The target is an HPt domain-containing protein from Tenacibaculum: MKKLPDLSKFDEICDNDADFKNQMINILKKEFPNEQKLFYESFEAKKYKETAEIVHKLKHKVNLLNLEDGYLLASEFEKKLLNGSIELSDDFIDILTKIEQFLKKI

The starting nanobody, numbered sequentially along its chain, is: AVQLQASGGGFVQPGGSLRLSCAASGFPFSVWGMGWFRQAPGKEREFVSYISQSGKSTYYADSVKGRFTISRDNSKNTVYLQMNSLRAEDTATYYCAKAAEFSYDPDERDYDYWGQGTQVTVSS

Predicted structure:
Amino acid sequence: MKKLPDLSKFDEICDNDADFKNQMINILKKEFPNEQKLFYESFEAKKYKETAEIVHKLKHKVNLLNLEDGYLLASEFEKKLLNGSIELSDDFIDILTKIEQFLKKI
Amino acid sequence: AVQLQASGGGFVQPGGSLRLSCAASGFPFSVWGMGWFRQAPGKEREFVSYISQSGKSTYYADSVKGRFTISRDNSKNTVYLQMNSLRAEDTATYYCAKAAEFSYDPDERDYDYWGQGTQVTVSS
Repeated sequence: MKKLPDLSKFDEICDNDADFKNQMINILKKEFPNEQKLFYESFEAKKYKETAEIVHKLKHKVNLLNLEDGYLLASEFEKKLLNGSIELSDDFIDILTKIEQFLKKI
Repeated sequence: AVQLQASGGGFVQPGGSLRLSCAASGFPFSVWGMGWFRQAPGKEREFVSYISQSGKSTYYADSVKGRFTISRDNSKNTVYLQMNSLRAEDTATYYCAKAAEFSYDPDERDYDYWGQGTQVTVSS
């Protein structure tokens, strides 16, 4: 994993509208912790179909934070979970931790 | 409560035009992208078009490119689908949907609220 999260894609989406950008950031700060919690709960319970559905939602936030390699990894992890495999889980959790730390700074 | 009310469907001959509208309420409309999907009898629901929050980015299924135009008016909380050069295969119930993510994705799992649909029938 070669990159840290950033807001460059937010700037593209928001077209330099500061109020809109702040609304998006606030929504992300509210949604991400809830989705992260659901991921850990379903994953620890070995509910991998449910986990995959949550990974599907989380990968869009990974992509939104400009983590292209992380998005591809999350897409593969989603497929692994649907097949009952937990391969790539440590790498995915590392991405979530980096996003969590980034959201606390902004 | 979130509500999406699609309207503007009807009967039209091949080559004709229709304009669908989707009035939205119950959420901050300008924060979310919007999509149109359609479902013909006996078929799975399929992506038709998506428009970003500002209206600056639009996407279309290959089958409708060049014939359909999606637009939105954030002051009226309304998304539109202008359908030109209609064909028999465009016959379907058309649904508008609110995106649940900030980025475009044609996957219906990425839409959390759906309108009731409006029927479009194209026959000679």

Every structure and outcome here comes from computer prediction, with nothing measured in a lab.

What does R109L do in the nanobody's CDR3 loop? It ranks lower than the starting design. The arginine lies against target H56, hydrogen bonds to it and forms a salt bridge with target E78. Leucine can make neither polar interaction, which may be why this variant cannot be placed reliably on the target.

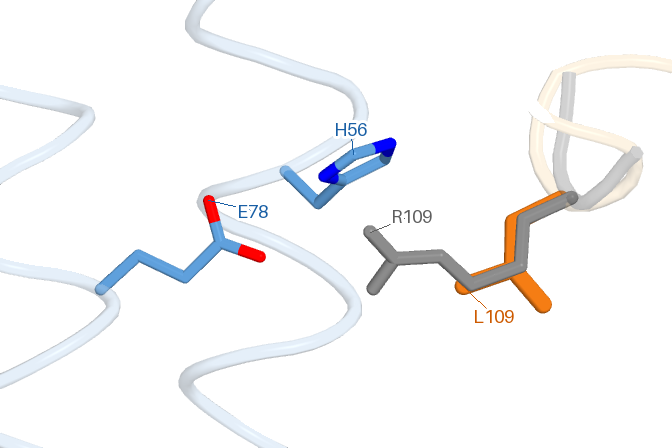
R109L beside target H56 and E78, with the old side chain in gray, the new one in orange and target residues in blue. Only one of the repeated predictions is pictured each time, with dashes for its possible hydrogen bonds; the text goes by what most predictions agree on, which may be fewer bonds.

How does an aromatic ring fare there, with R109Y? The predicted loss is large, and the binding pose is again uncertain. Tyrosine can donate a hydrogen bond, but it has no positive charge to offer target E78, and its rigid ring may fit poorly.

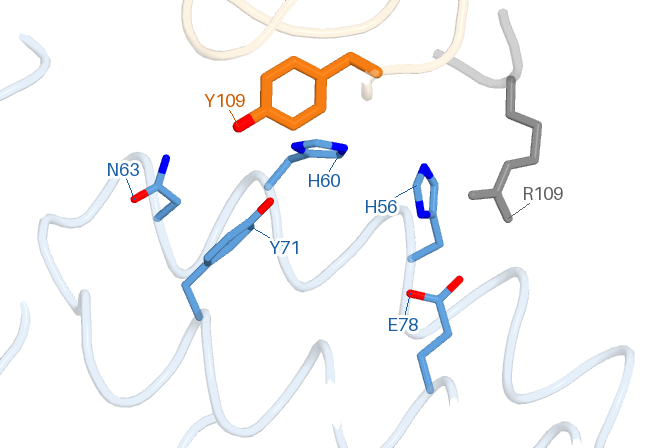
R109Y laid onto the earlier design's pose, with target H56, H60, N63, Y71 and E78.

What about W32Y in CDR1? It is expected to hurt. The tryptophan rests on target I27, and a smaller, more polar ring probably covers that hydrophobic side chain less well, though there is no dependable pose to check.

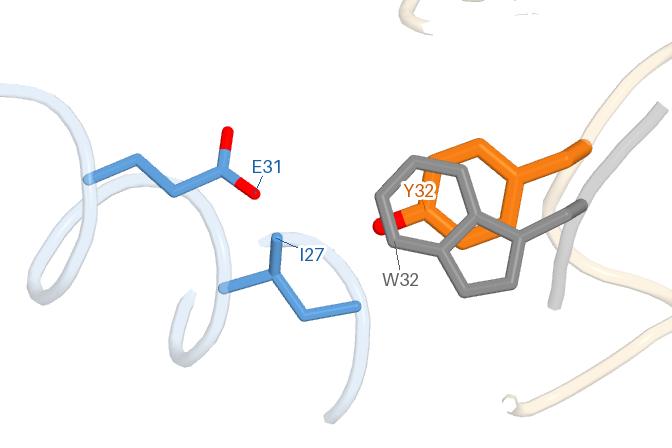
W32Y with target I27 and E31.

What comes of adding lysines to CDR1 and CDR2 with S30K+S57K? The pair ranks higher and becomes the parent, the design on which further mutations are made. Binder S57 has no lasting contact, whereas K57 forms a salt bridge with target E12. Binder S30 grazes target F20, and K30 adds only light touches on D17 and Q23. Elsewhere, binder V31 settles against F20, and binder E101 comes near the target's similarly charged E31 and E35. The salt bridge is a plausible source of the gain, but this round cannot separate the mutations.

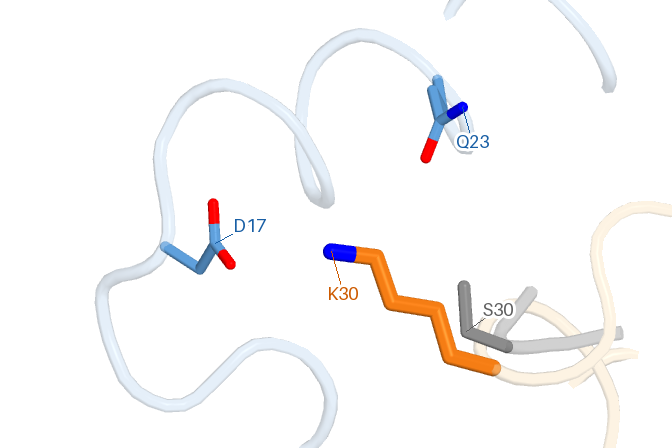
S30K with target D17 and Q23.

How does the new parent respond to R109N? It is predicted to bind more weakly. Asparagine is polar but short and neutral, and it keeps none of the arginine's hold on target H56 and E78. Binder D110 also loses its packing against target H60.

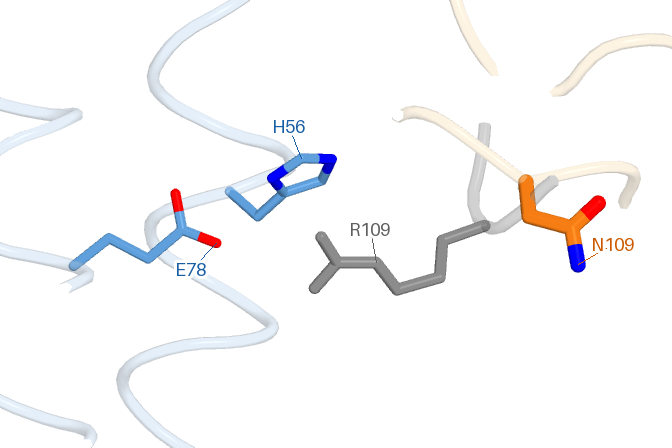
R109N with target H56 and E78.

What if two CDR3 charges are removed together, in E101Q+R109T? The result is a predicted loss. Binder Q101 still leans on target H60 and avoids the like charges of E31 and E35, but gives up the glutamate's salt bridge to target K61. Binder T109 merely brushes target H56, with no bridge to E78. The outcome fits the other replacements of R109, although either mutation could contribute.

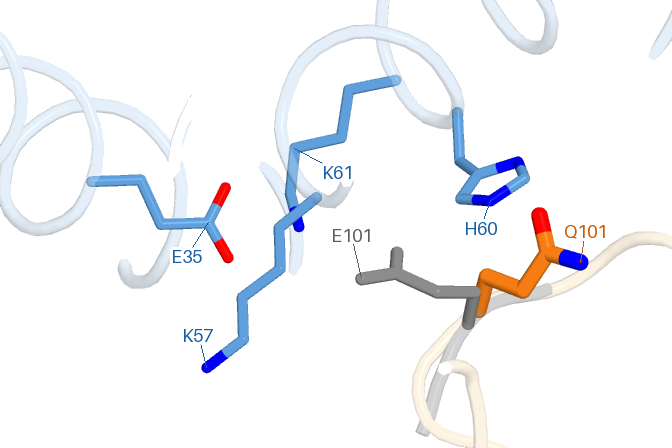
E101Q with target E35, K57, H60 and K61.

What is the effect of D105S, also in CDR3? It is a predicted gain and joins the parent. The aspartate sits against target H60 and hydrogen bonds to it, while serine makes no consistent contact, so the local contacts do not explain the result. Binder E101 is no longer close to target E31, which might ease some repulsion.

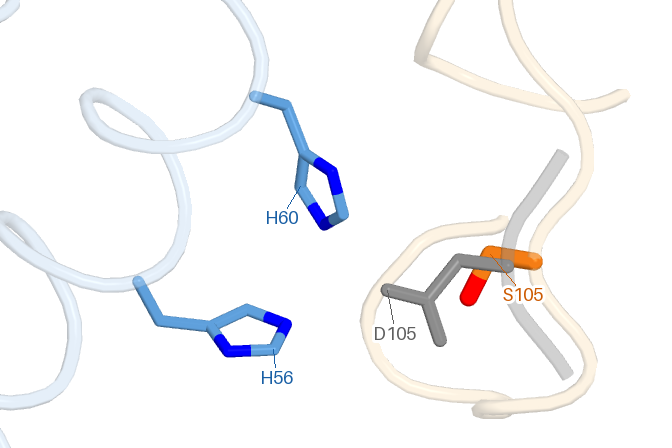
D105S with target H56 and H60.

Where does P28A+K30S in CDR1 land? It ranks about level with the parent, which stays as it is. Binder position 28 does not engage the target as proline or alanine. At position 30, serine keeps a faint touch on target F20 and drops the one on D17.

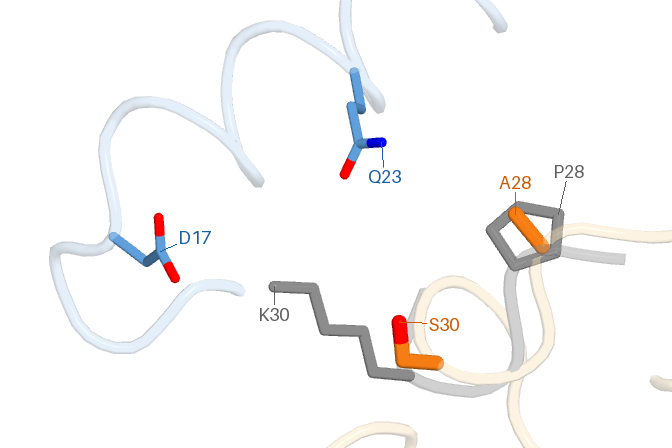
P28A+K30S with target D17 and Q23.

What happens with F102Q+D110A in CDR3? The variant ranks far lower and has no trustworthy pose. In the parent, F102 nestles among target M24, I27 and L64, while D110 hydrogen bonds to target H56 and H60 and lies against both. Glutamine is a polar substitute in a hydrophobic patch, and alanine's side chain cannot hydrogen bond, so either could be responsible.

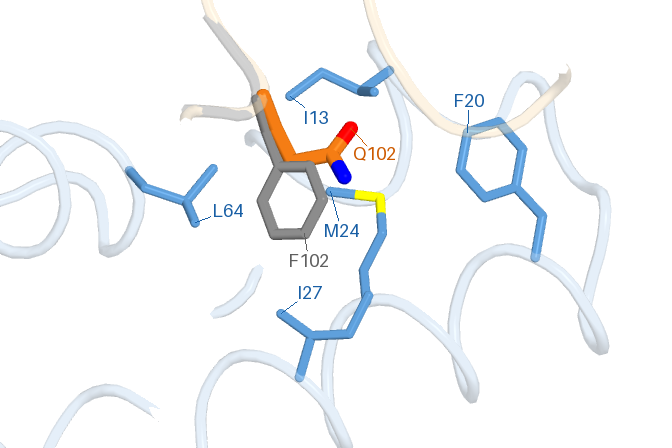
F102Q laid onto the parent's pose, with target I13, F20, M24, I27 and L64.

How do two larger side chains, S103Y+D110E, compare with the parent? They are expected to hurt badly. Binder S103 only skims target I13, whereas Y103 presses against I13 and L64. Binder E110 keeps the hydrogen bonds to both target histidines but no longer packs against H56. Binder V31 gains contact with target Q23, yet binder E101 loses its bridge to target K61, and binder R109 its hydrogen bond to H56. The disturbed polar network may outweigh the added packing.

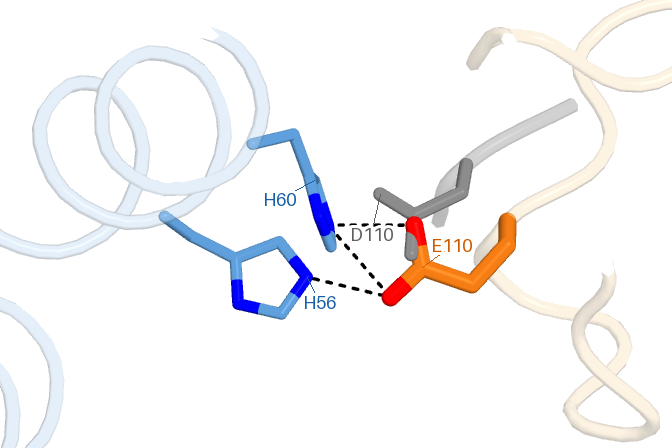
D110E with target H56 and H60.

What does K30S do alone? The prediction is essentially unchanged, and the parent keeps K30. Only a glancing contact with target D17 disappears, while the one with F20 remains. This suggests that S57K supplies most of the gain from the lysine pair.

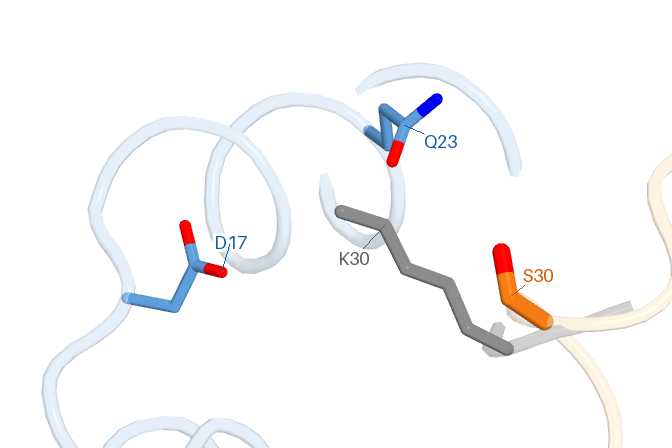
K30S with target D17 and Q23.

And F102V, which exchanges one hydrophobic residue for another? It is predicted to bind much more weakly, with its position on the target unresolved. Valine is probably too short to span target M24, I27 and L64 as the phenyl ring does.

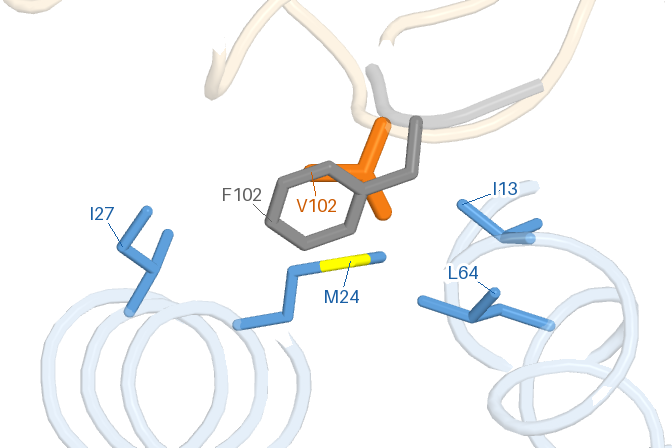
F102V with target I13, M24, I27 and L64.

How does E101Y fare? It brings a large predicted loss. The binder's tyrosine lies along target K57 and H60 and removes the like-charge pairing with E35, but the salt bridge to target K61 is gone. The missing bridge or the added bulk could be at fault.

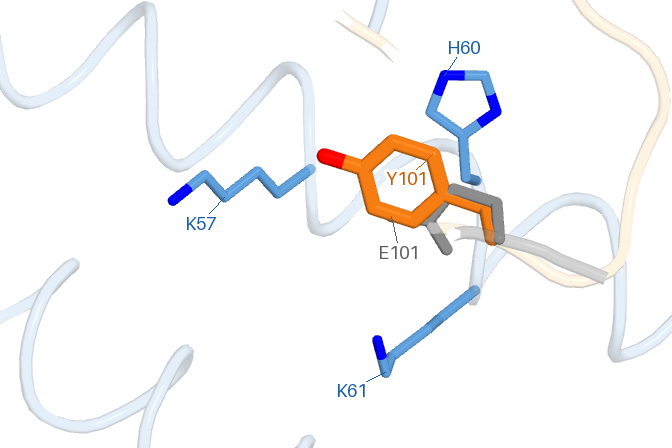
E101Y with target K57, H60 and K61.

What about a small residue there, E101S? It comes out roughly even and is not carried forward. Serine keeps contact with target H60 while shedding both the K61 bridge and the repulsion from E35, effects that may cancel. Since tyrosine sheds these too, its bulk is the likelier reason for its loss.

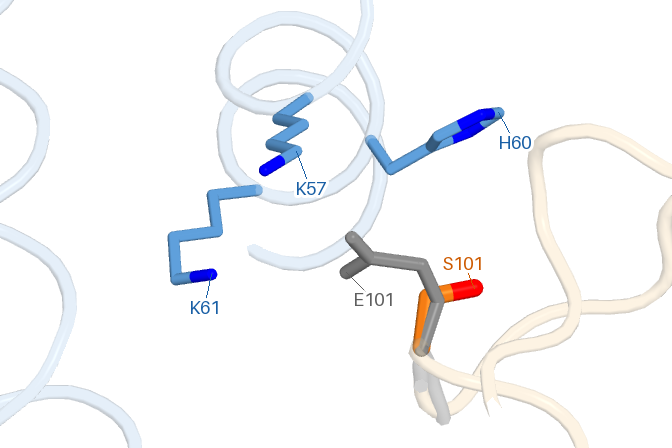
E101S with target K57, H60 and K61.

What does K30Y bring to CDR1? There is no appreciable predicted change, so the parent stands. Tyrosine replaces the lysine's light touches with packing against target F20 and a hydrogen bond to target Q23. The contacts look richer and do not explain the flat result.

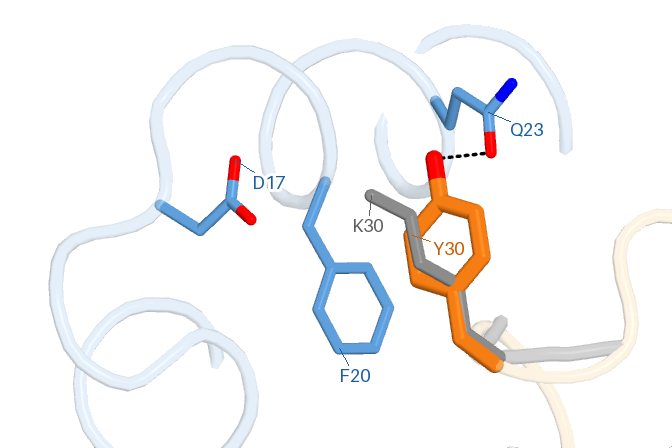
K30Y with target D17, F20 and Q23.

How does D110E behave by itself? It ranks far below the parent. Glutamate keeps the charge and the hydrogen bonds to target H56 and H60, but loses packing against H56. Binder V31 again meets target Q23, while binder R109 loses both its packing against H56 and its bridge to target E78. One extra methylene appears to displace the neighboring arginine, and this mutation alone could account for the outcome of S103Y+D110E.

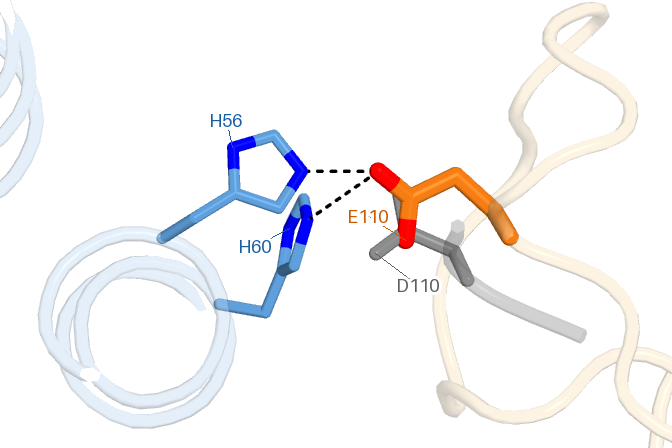
D110E with target H56 and H60.

What does S103L do in CDR3? It is predicted to bind more tightly and becomes the parent. Where serine hardly reaches target I13, leucine fits against target N63 and L64, probably extending the hydrophobic contact made by binder F102. Binder Q53 also gains packing against I13. The gain comes even though binder E101 is close to target E31 again.

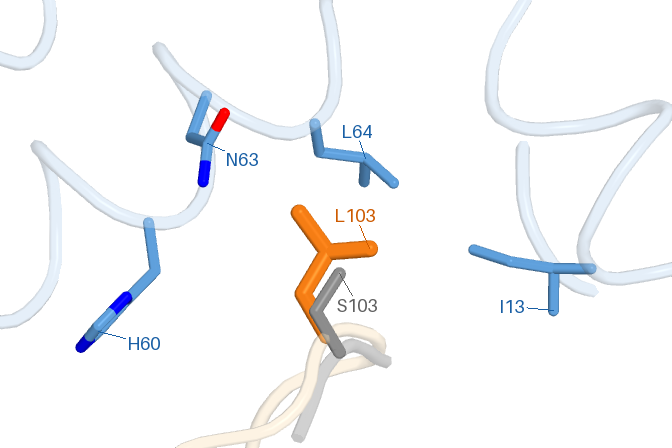
S103L with target I13, H60, N63 and L64.

What follows from Q53F+F102I, across CDR2 and CDR3? The pair ranks much lower and is dropped. Binder F53 keeps the glutamine's contact with target F20 but loses I13. Binder I102 reaches target M24 and L64 but not I27. Both mutations shrink coverage of the hydrophobic surface, so neither can take the blame alone.

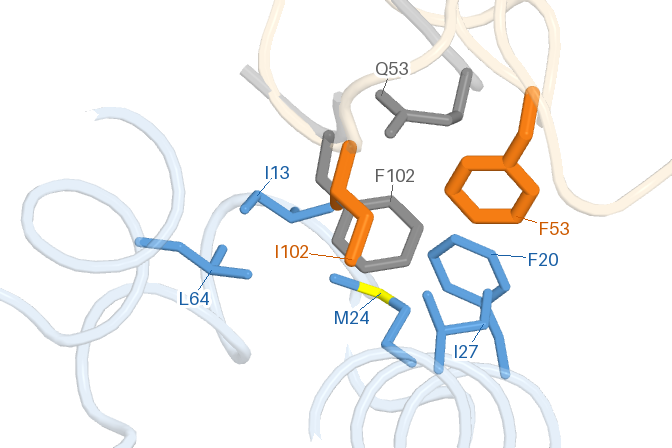
Q53F+F102I with target I13, F20, M24, I27 and L64.

The best design overall carries S30K+S57K+S103L+D105S and ranks far above the start, with a confidently predicted interface: AVQLQASGGGFVQPGGSLRLSCAASGFPFKVWGMGWFRQAPGKEREFVSYISQSGKKTYYADSVKGRFTISRDNSKNTVYLQMNSLRAEDTATYYCAKAAEFLYSPDERDYDYWGQGTQVTVSS

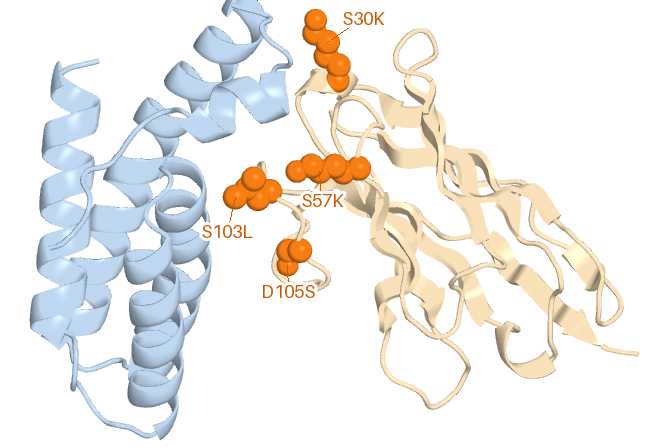
The whole final complex, with the target in pale blue, the binder in pale orange and side chains that differ from the start as orange spheres.

The predictions favor a binder that serves two neighboring parts of this mostly helical site. The hydrophobic part, target I13, F20, M24, I27 and L64, is best covered by phenylalanine at binder position 102, leucine at 103 and tryptophan at 32, with V31 and Q53 alongside. The polar part, target H56, H60 and E78, favors a long, positive arginine at binder 109 beside a short, negative aspartate at 110. Lysines in CDR2 appear to suit the target's acidic residues: binder K56 pairs with D15, and K57 pairs with E12 when introduced, though that bridge is not among the final design's contacts.

Serine is preferred to aspartate at binder 105, position 30 accepts serine, lysine or tyrosine, and 101 accepts glutamate or serine. The predictions argue against a bulky ring at 101, smaller side chains at 32 or 102, replacing R109, or lengthening D110 by even one carbon.